# Editing an antibody Fv against a Chloroflexota archease

This site on an archease from Chloroflexota posed a mixed chemical problem. Nonpolar side chains on a helix and on strands lay beside a loop of glycines and polar residues, so a binder had to cover greasy surface without leaving buried polar groups unpaired. All structures and binding outcomes here were computed, not measured.

Target sequence: MSLQPAIIEFGTGIDLHGQNVTEAARRAVWNAIHQSSLMFLGLFGPNTSKNMIVEVTVATTRPKEIDQKVLLDELPHGNGKINIVDGGLEIEGRKGSGDYSLIVNAAVIVKIDVSS

Starting Fv: VH: QVQLVESGGGVVRPGRSLRLSCAASGFTFSNNGMNWVRQAPGKGLEWVAYINYDGSGKYYRDSVKGRFTISRDDSKNTLYLQMNSLRTEDTAVYYCARERNPDDDEETRIPRIDVWGLGTTVTVSS VL: DIVMTQSPLSLSVTPGEPASISCRSSQSLQLIDGIYVLDWYLQKPGHSPQLLIYLASNRASGVPDRFSGSGSGTEYTLKISRVEAEDVGVYYCMQRLRPPITFGQGTKLEIK

Predicted structure:
């Protein structure tokens, strides 16, 4: 098995009230999968995803709060791997309000087997 | 036998609407992505739109974005193209084409556009 | 958009002789090493297109072995080793690596 990175896509997810970092991360992953050529090439079809590896890197200000199962469930049929790193952004709207917007970034890398 | 048959073409004035249908048979429709491709009289092939196998991804050429909507009804094995605000430059033969989802035992596991329908003619003229 | 440029646009061939059609893309069509998302179609007069070659070099089911494809990166070639009367029509190269899908202008093949 010789896996090669075929596609790299990026997504952004926002939670305007900063309460659900997992949901912002899920939106970022969904965004990467659906805005891109990933769906266009049909690689995530019912028979074509069997020998693919889908690597997801999520950058967030709250890495320890992420429920990785939610992110894995967002992936199409391929095997998923989640990496969570420091990044993203939090912006308070009005100073002293305690109302933060969360921005989470995701990178989705699809690797496919070239041996066939 | 794999077969795609388009219908719904006709002659209409600019600004009007048409809905094209593509009836599929001989394969598991719900496993496959689908395309619309058109060909103006005496011209080459021009891709119009794509919908993936489960309908979650839709792509359009820029000149039809906002006017055309691709959709599918897997219970009827039918692909659709809703064409609104038609223009004279939309005049063409419209083909549907299957994106074949390869079987597990195929050498190449990358889908391909393999079967085309017979075409249906759309004429937009004043 | 990836621009696909075919040459020649017209080709007249004596039956039994070889033919060669070139296709150039404005960007690399490489997905991964050894995989180029470039397909060839034949549209016979009065018919819809039929797939000949996919991923630059793979013959589609039922396509005679006198058809072959080659190329990589931005340059691709379709060859017919011995042209037959049934090969008449317009040949298109097509890329589907990135939306929008784009076709070459077509190469009309005729029998002399």

Binder residues carry H: for the heavy chain or L: for the light chain, and target residues have no prefix. Numbering is sequential along each chain. The baseline was the best design at each point.

## H:R112Y and L:I101M

H:R112 in CDR-H3 had no stable contact with the target, while L:I101 in CDR-L3 rested against the helix residue F40. For this mutant, predicted affinity rose above that of the starting design, and both edits were kept.

L:M101 still met F40, and H:Y112 still lacked a partner. Framework residue H:W47 now reached F40, and L:L31 reached I112. Flexible methionine may have improved the fit around F40, but neither edit was tested alone.

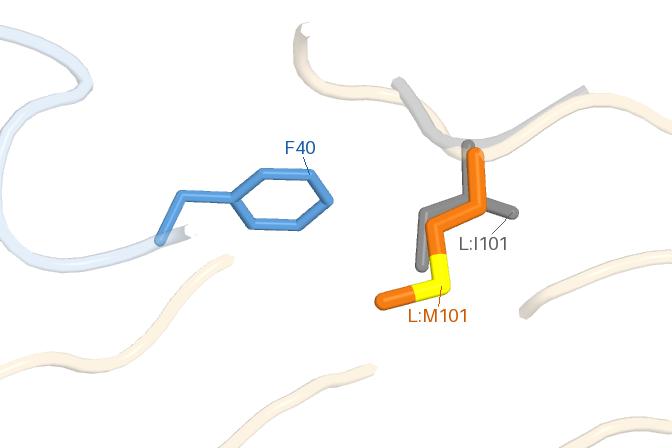
L:I101M beside F40, with the old side chain gray, the new one orange and the target blue. Dashes in these pictures mark polar contacts in a single prediction; the description keeps to bonds found in a majority of the models.

## L:I32L

L:I32 in CDR-L1 covered Q4, A6, I112 and V114, in and beside the strands. The predicted outcome was a loss of binding, and the edit was dropped.

Leucine kept only Q4 and A6. L:L31 lost I112 and L:D33 lost its packing against Q4, although H:Y53 gained F44. Isoleucine's branching probably suited this patch better.

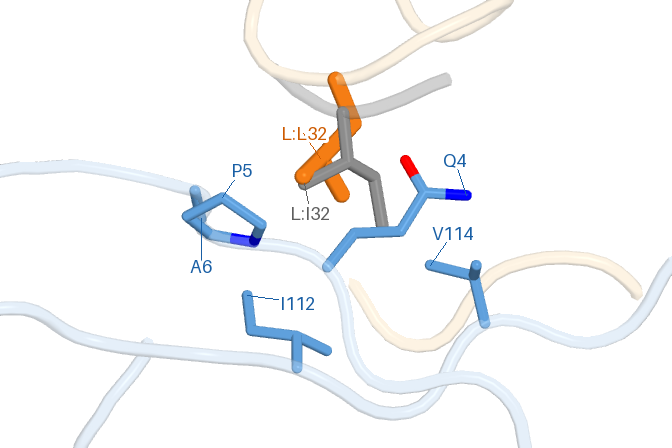
L:I32L with Q4, P5, A6, I112 and V114.

## H:E99D

H:E99 in CDR-H3 only grazed F40, L41 and G42. Shortening it to aspartate was expected to compromise binding severely, so the baseline stood.

No reliable pose emerged. The faint original contacts did not explain so large an effect.

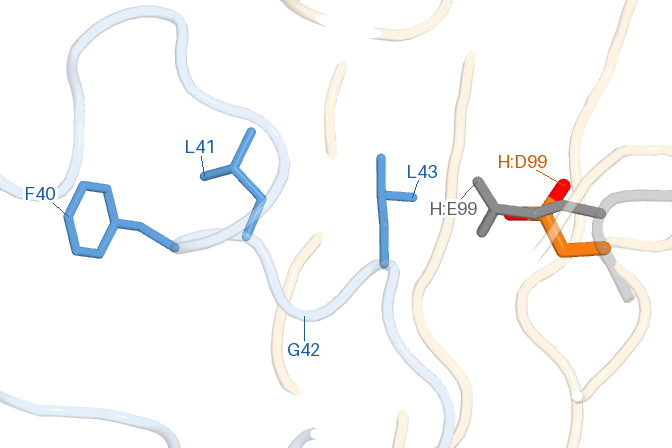
H:E99D near F40, L41, G42 and L43.

## H:R109L, H:Y112R and L:D33I

H:R109 in CDR-H3 lay against N51, and H:Y112 had no lasting contact. L:D33 in CDR-L1 touched Q4 and hydrogen-bonded to it through its own backbone. Compared with the baseline, this mutant showed a large loss of predicted affinity and was discarded.

The complex could not be modelled with confidence, and the loss could not be assigned to any one edit.

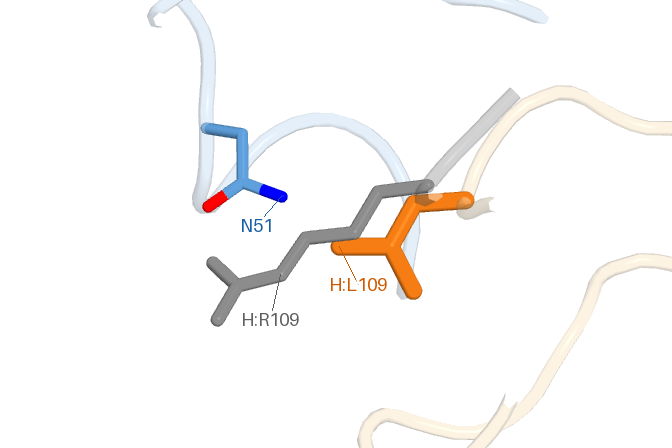
H:R109L beside N51.

## H:G57W, H:D104W and H:E107T

H:G57 in CDR-H2 brushed M39. In CDR-H3, H:D104 formed a salt bridge with K50, and H:E107 skimmed S116. Modelled target engagement improved, and all three edits entered the baseline.

H:W57 covered S36, M39 and F40 and hydrogen-bonded to the backbone of H34. H:W104 only grazed K50, and H:T107 had no stable contact. H:Y50 lost F40, while H:Y59 lost S37 and its hydrogen bond to S36. A broad indole on the helix plausibly outweighed these losses, though this mutant did not separate the edits.

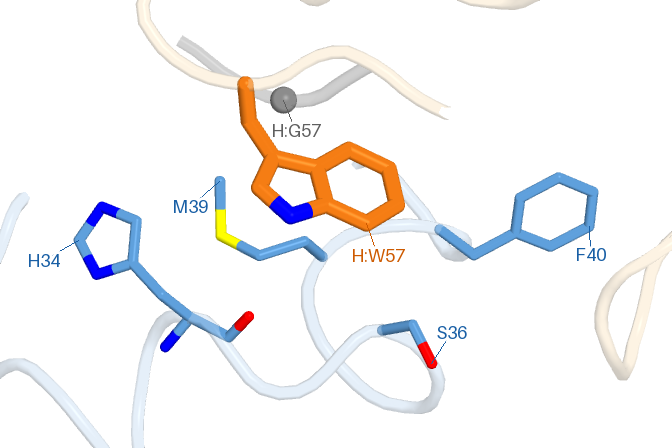
H:G57W with H34, S36, M39 and F40.

## H:W57L

H:W57 spanned S36, M39 and F40 and bonded to the H34 backbone. With leucine there, predicted affinity fell sharply, and tryptophan stayed.

The mutant had no dependable pose. Leucine is nonpolar but lacks the flat ring and its NH donor, which suggested that hydrophobicity alone was insufficient.

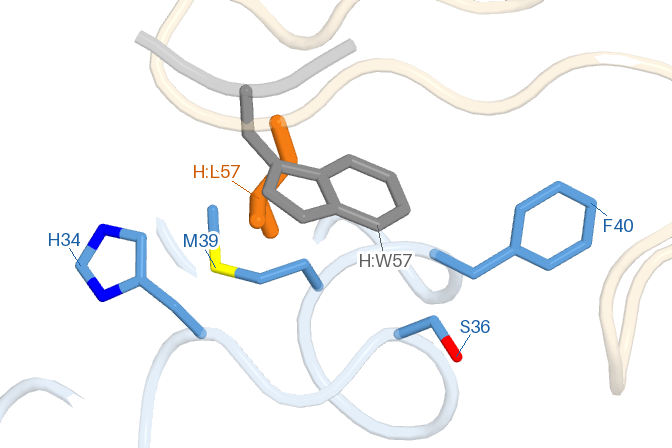
H:W57L laid onto the baseline pose, with H34, S36, M39 and F40.

## L:D33I

L:D33, which touched and hydrogen-bonded to Q4, was now edited alone. The computed outcome was a loss of binding, and aspartate was retained.

Isoleucine merely brushed Q4 and V114, and the hydrogen bond disappeared. Since that bond used the binder's backbone, aspartate may have helped by holding the loop in a suitable shape.

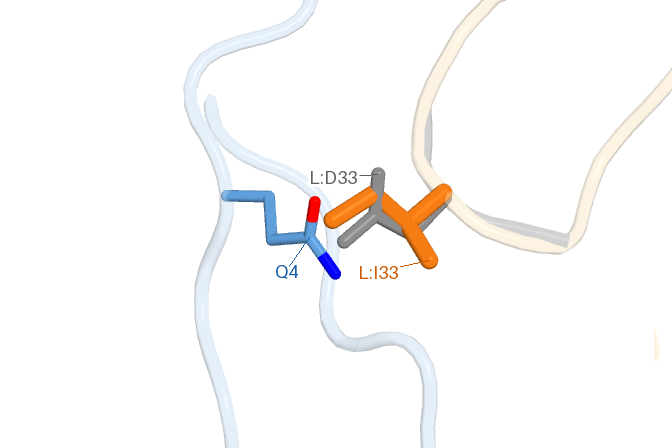
L:D33I beside Q4.

## H:W57L, L:R96L and L:L97F

H:W57 lay across the helix, while L:R96 and L:L97 in CDR-L3 lightly touched F40 and L41. Together these edits were expected to impair binding greatly, and none was kept.

No trustworthy pose was found. H:W57L had done the same alone, so little could be learned about the light-chain edits.

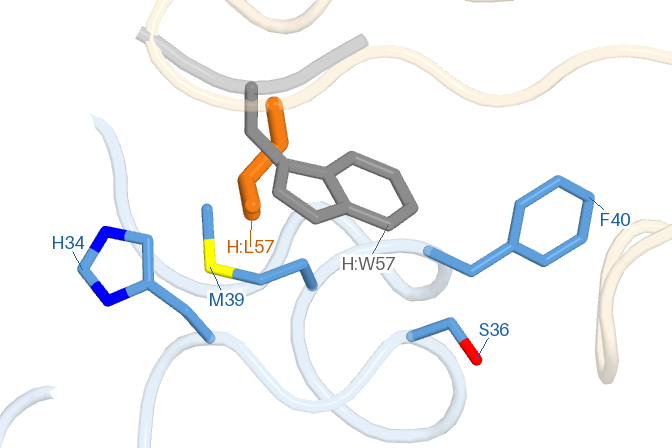
H:W57L in this mutant, laid onto the baseline pose, with H34, S36, M39 and F40.

## L:D33Q

This edit put a longer, neutral side chain at L:D33, the partner of Q4. Relative to the baseline, the mutant showed a steep loss of predicted affinity and was set aside.

Glutamine made no stable contact, and the pose shifted. As neither isoleucine nor glutamine could stand in, aspartate's particular size or charge probably mattered.

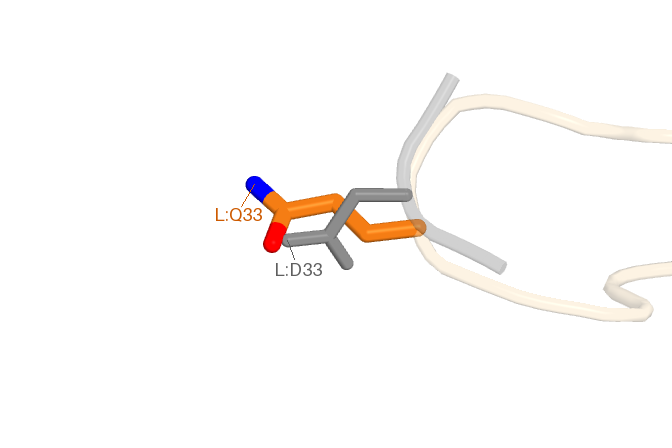
L:D33Q with the baseline binder laid onto the mutant's pose, and no target residue near enough to draw.

## H:W57G and L:L97V

H:W57, on S36, M39 and F40, reverted to glycine, and L:L97, at the edge of F40 and L41, became valine. Modelled engagement was greatly reduced, and the baseline held.

The binder could not be placed reliably. Removing the indole was the likely cause, although a contribution from valine could not be excluded.

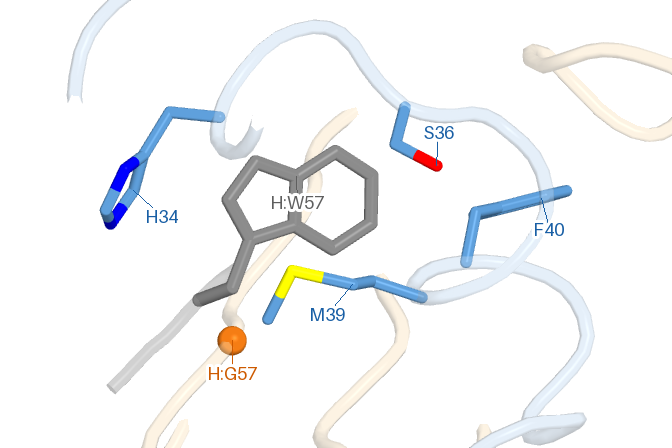
H:W57G with H34, S36, M39 and F40.

## H:W57L, L:L31F and L:R98Q

H:W57 covered the helix, L:L31 in CDR-L1 sat against A6, and L:R98 in CDR-L3 skimmed S37 and F40. For this mutant, predicted affinity fell far below the baseline, and the edits were dropped.

The pose was again uncertain. The light-chain edits did not rescue H:W57L, and their own effects remained unknown.

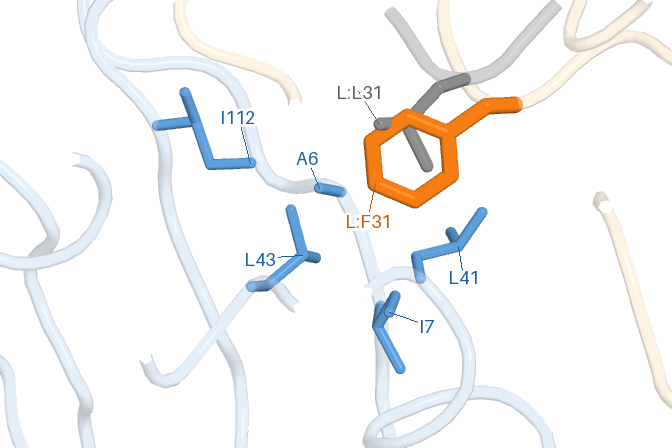
L:L31F with A6, I7, L41, L43 and I112.

## H:G33H

H:G33 in CDR-H1 had no persistent contact with the target. The predicted outcome was a gain in binding, and this mutant became the baseline.

Histidine lay against G42 and hydrogen-bonded to its backbone. H:Y53 gained a hydrogen bond to the G45 backbone, and H:W104 settled against N47 and S49. Glycines leave the target's backbone accessible, so a polar ring probably filled a gap while pairing with it.

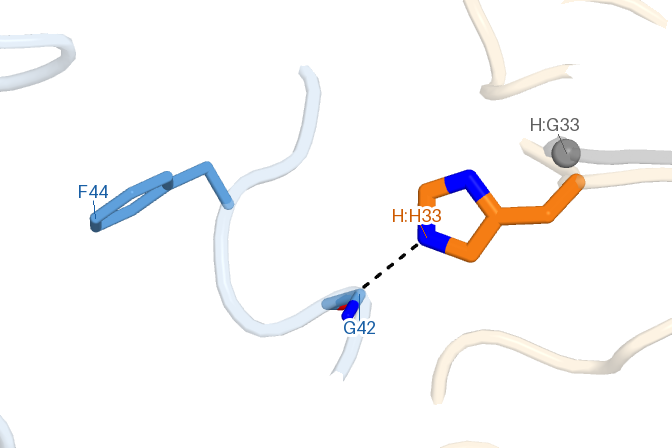
H:G33H with G42 and F44.

## H:N101L and H:R109F

In CDR-H3, H:N101 grazed G42, F44, G45 and P46, and H:R109 now rested on S49. The pair of edits was expected to leave binding about the same and was not adopted.

H:L101 brushed G42, G45 and P46, H:F109 moved onto I112, and H:W104 lost N47 and S49. The new nonpolar contact may have balanced losses along the loop.

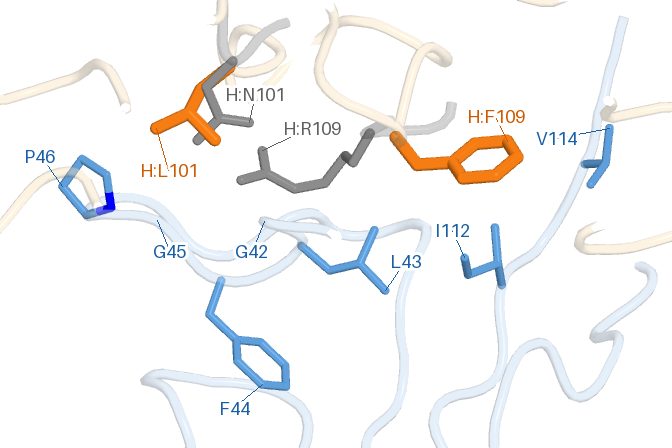
H:R109F and H:N101L with the G42 to P46 stretch, I112 and V114.

## H:N101L

H:N101, lightly touching the target loop, was next edited alone. Compared with the baseline, the mutant showed a large loss of computed affinity, so asparagine stayed.

Leucine pressed against G45, and H:Y53 lost its hydrogen bond to that backbone. A nonpolar side chain may have crowded this polar pairing. The contrast with the preceding mutant suggested that H:R109F had compensated there.

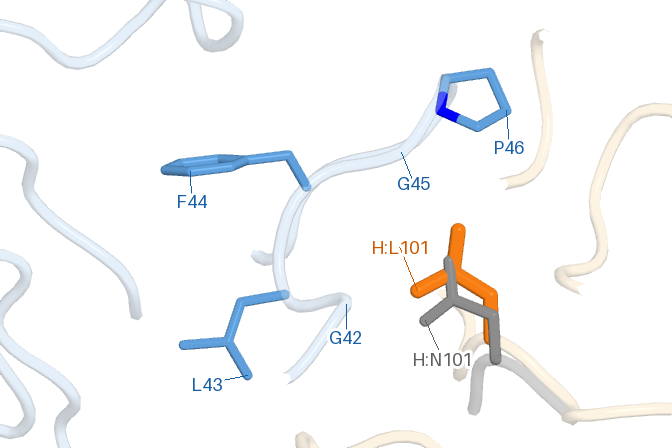
H:N101L with G42, L43, F44, G45 and P46.

## H:W57I

In this baseline, H:W57 still covered S36, M39 and F40 but lacked the H34 hydrogen bond. Isoleucine sharply reduced predicted engagement and was rejected.

As with leucine, no credible pose resulted. Tryptophan's broad surface therefore seemed more important than its hydrogen bond.

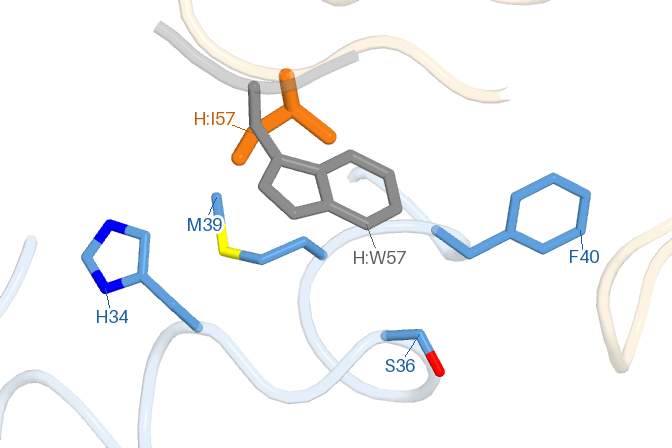
H:W57I with H34, S36, M39 and F40.

## H:E99M

H:E99 by now had no stable target contact. With methionine, predicted affinity fell, and glutamate was kept.

H:M99 skimmed F40 and L41, and H:W57 regained its bond to H34. However, H:Y53 lost its bond to G45, and H:W104 lost N47 and S49. Taken with H:E99D, this suggested that glutamate's length and charge supported the binding loops indirectly.

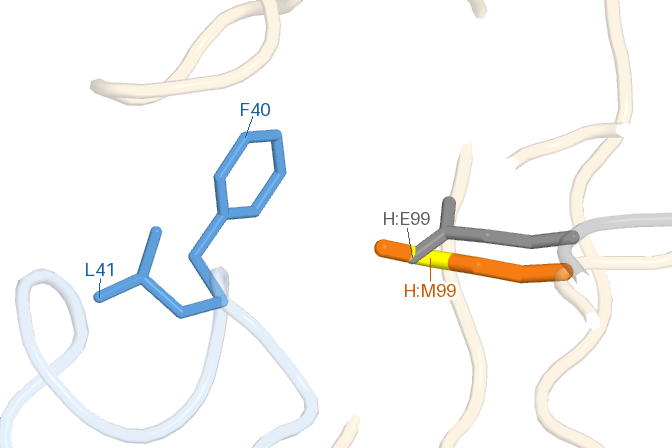
H:E99M near F40 and L41.

## H:R109Q

H:R109 lay against S49 in the target loop. The modelled outcome was no real change in binding, and the baseline remained.

Glutamine hydrogen-bonded to S49 and touched N51 and I112. H:D105 gained a salt bridge with K50, while H:W104 lost N47. The new polar contacts may have done little more than replace bonds to water.

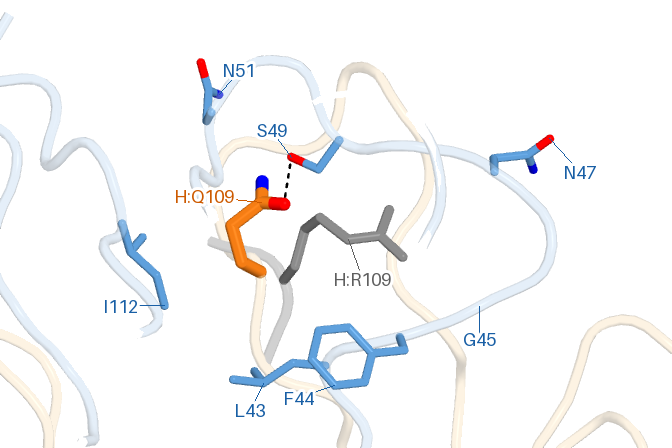
H:R109Q with L43, F44, G45, N47, S49, N51 and I112.

## The resulting design

The best design was the mutant that introduced H:G33H, which also carried H:G57W, H:D104W, H:E107T, H:R112Y and L:I101M. Its interface was modelled with confidence, and its predicted binding was far better than at the start.

Final Fv: VH: QVQLVESGGGVVRPGRSLRLSCAASGFTFSNNHMNWVRQAPGKGLEWVAYINYDGSWKYYRDSVKGRFTISRDDSKNTLYLQMNSLRTEDTAVYYCARERNPDWDETTRIPYIDVWGLGTTVTVSS VL: DIVMTQSPLSLSVTPGEPASISCRSSQSLQLIDGIYVLDWYLQKPGHSPQLLIYLASNRASGVPDRFSGSGSGTEYTLKISRVEAEDVGVYYCMQRLRPPMTFGQGTKLEIK

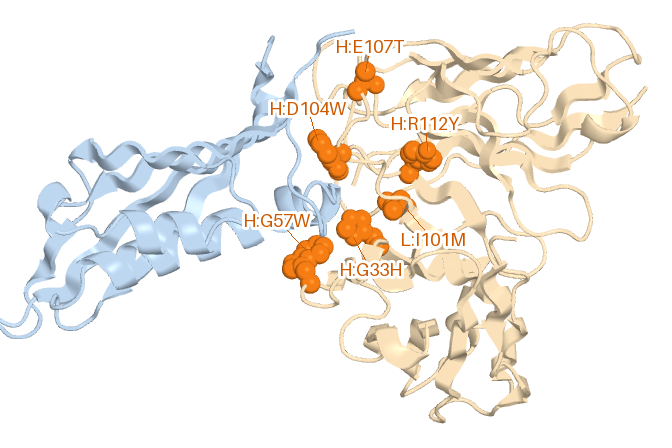
The whole final complex, with the target pale blue, the binder pale orange and side chains that differ from the start as orange spheres.

## What this target wants from a binder

The predictions favored aromatic and nonpolar cover for the helix. F40 was surrounded by H:W47, H:Y50, H:W57, L:P99 and L:M101, while L:R96 bonded to the backbone of F40 and L41. The clearest preference was for the broad ring of H:W57, which neither leucine nor isoleucine could replace.

Along the target loop, they favored rings able to hydrogen-bond to backbone, with H:H33 at G42 and H:Y53 at G45. At the strands, they preferred the branching of L:I32 and the short, acidic L:D33. H:R109 was more tolerant and accepted glutamine.

The predictions argued against shortening H:E99 or making it nonpolar, and against leucine alone in place of H:N101. Both residues hardly touched the target, so sparse contact was no sign that a position could be edited safely.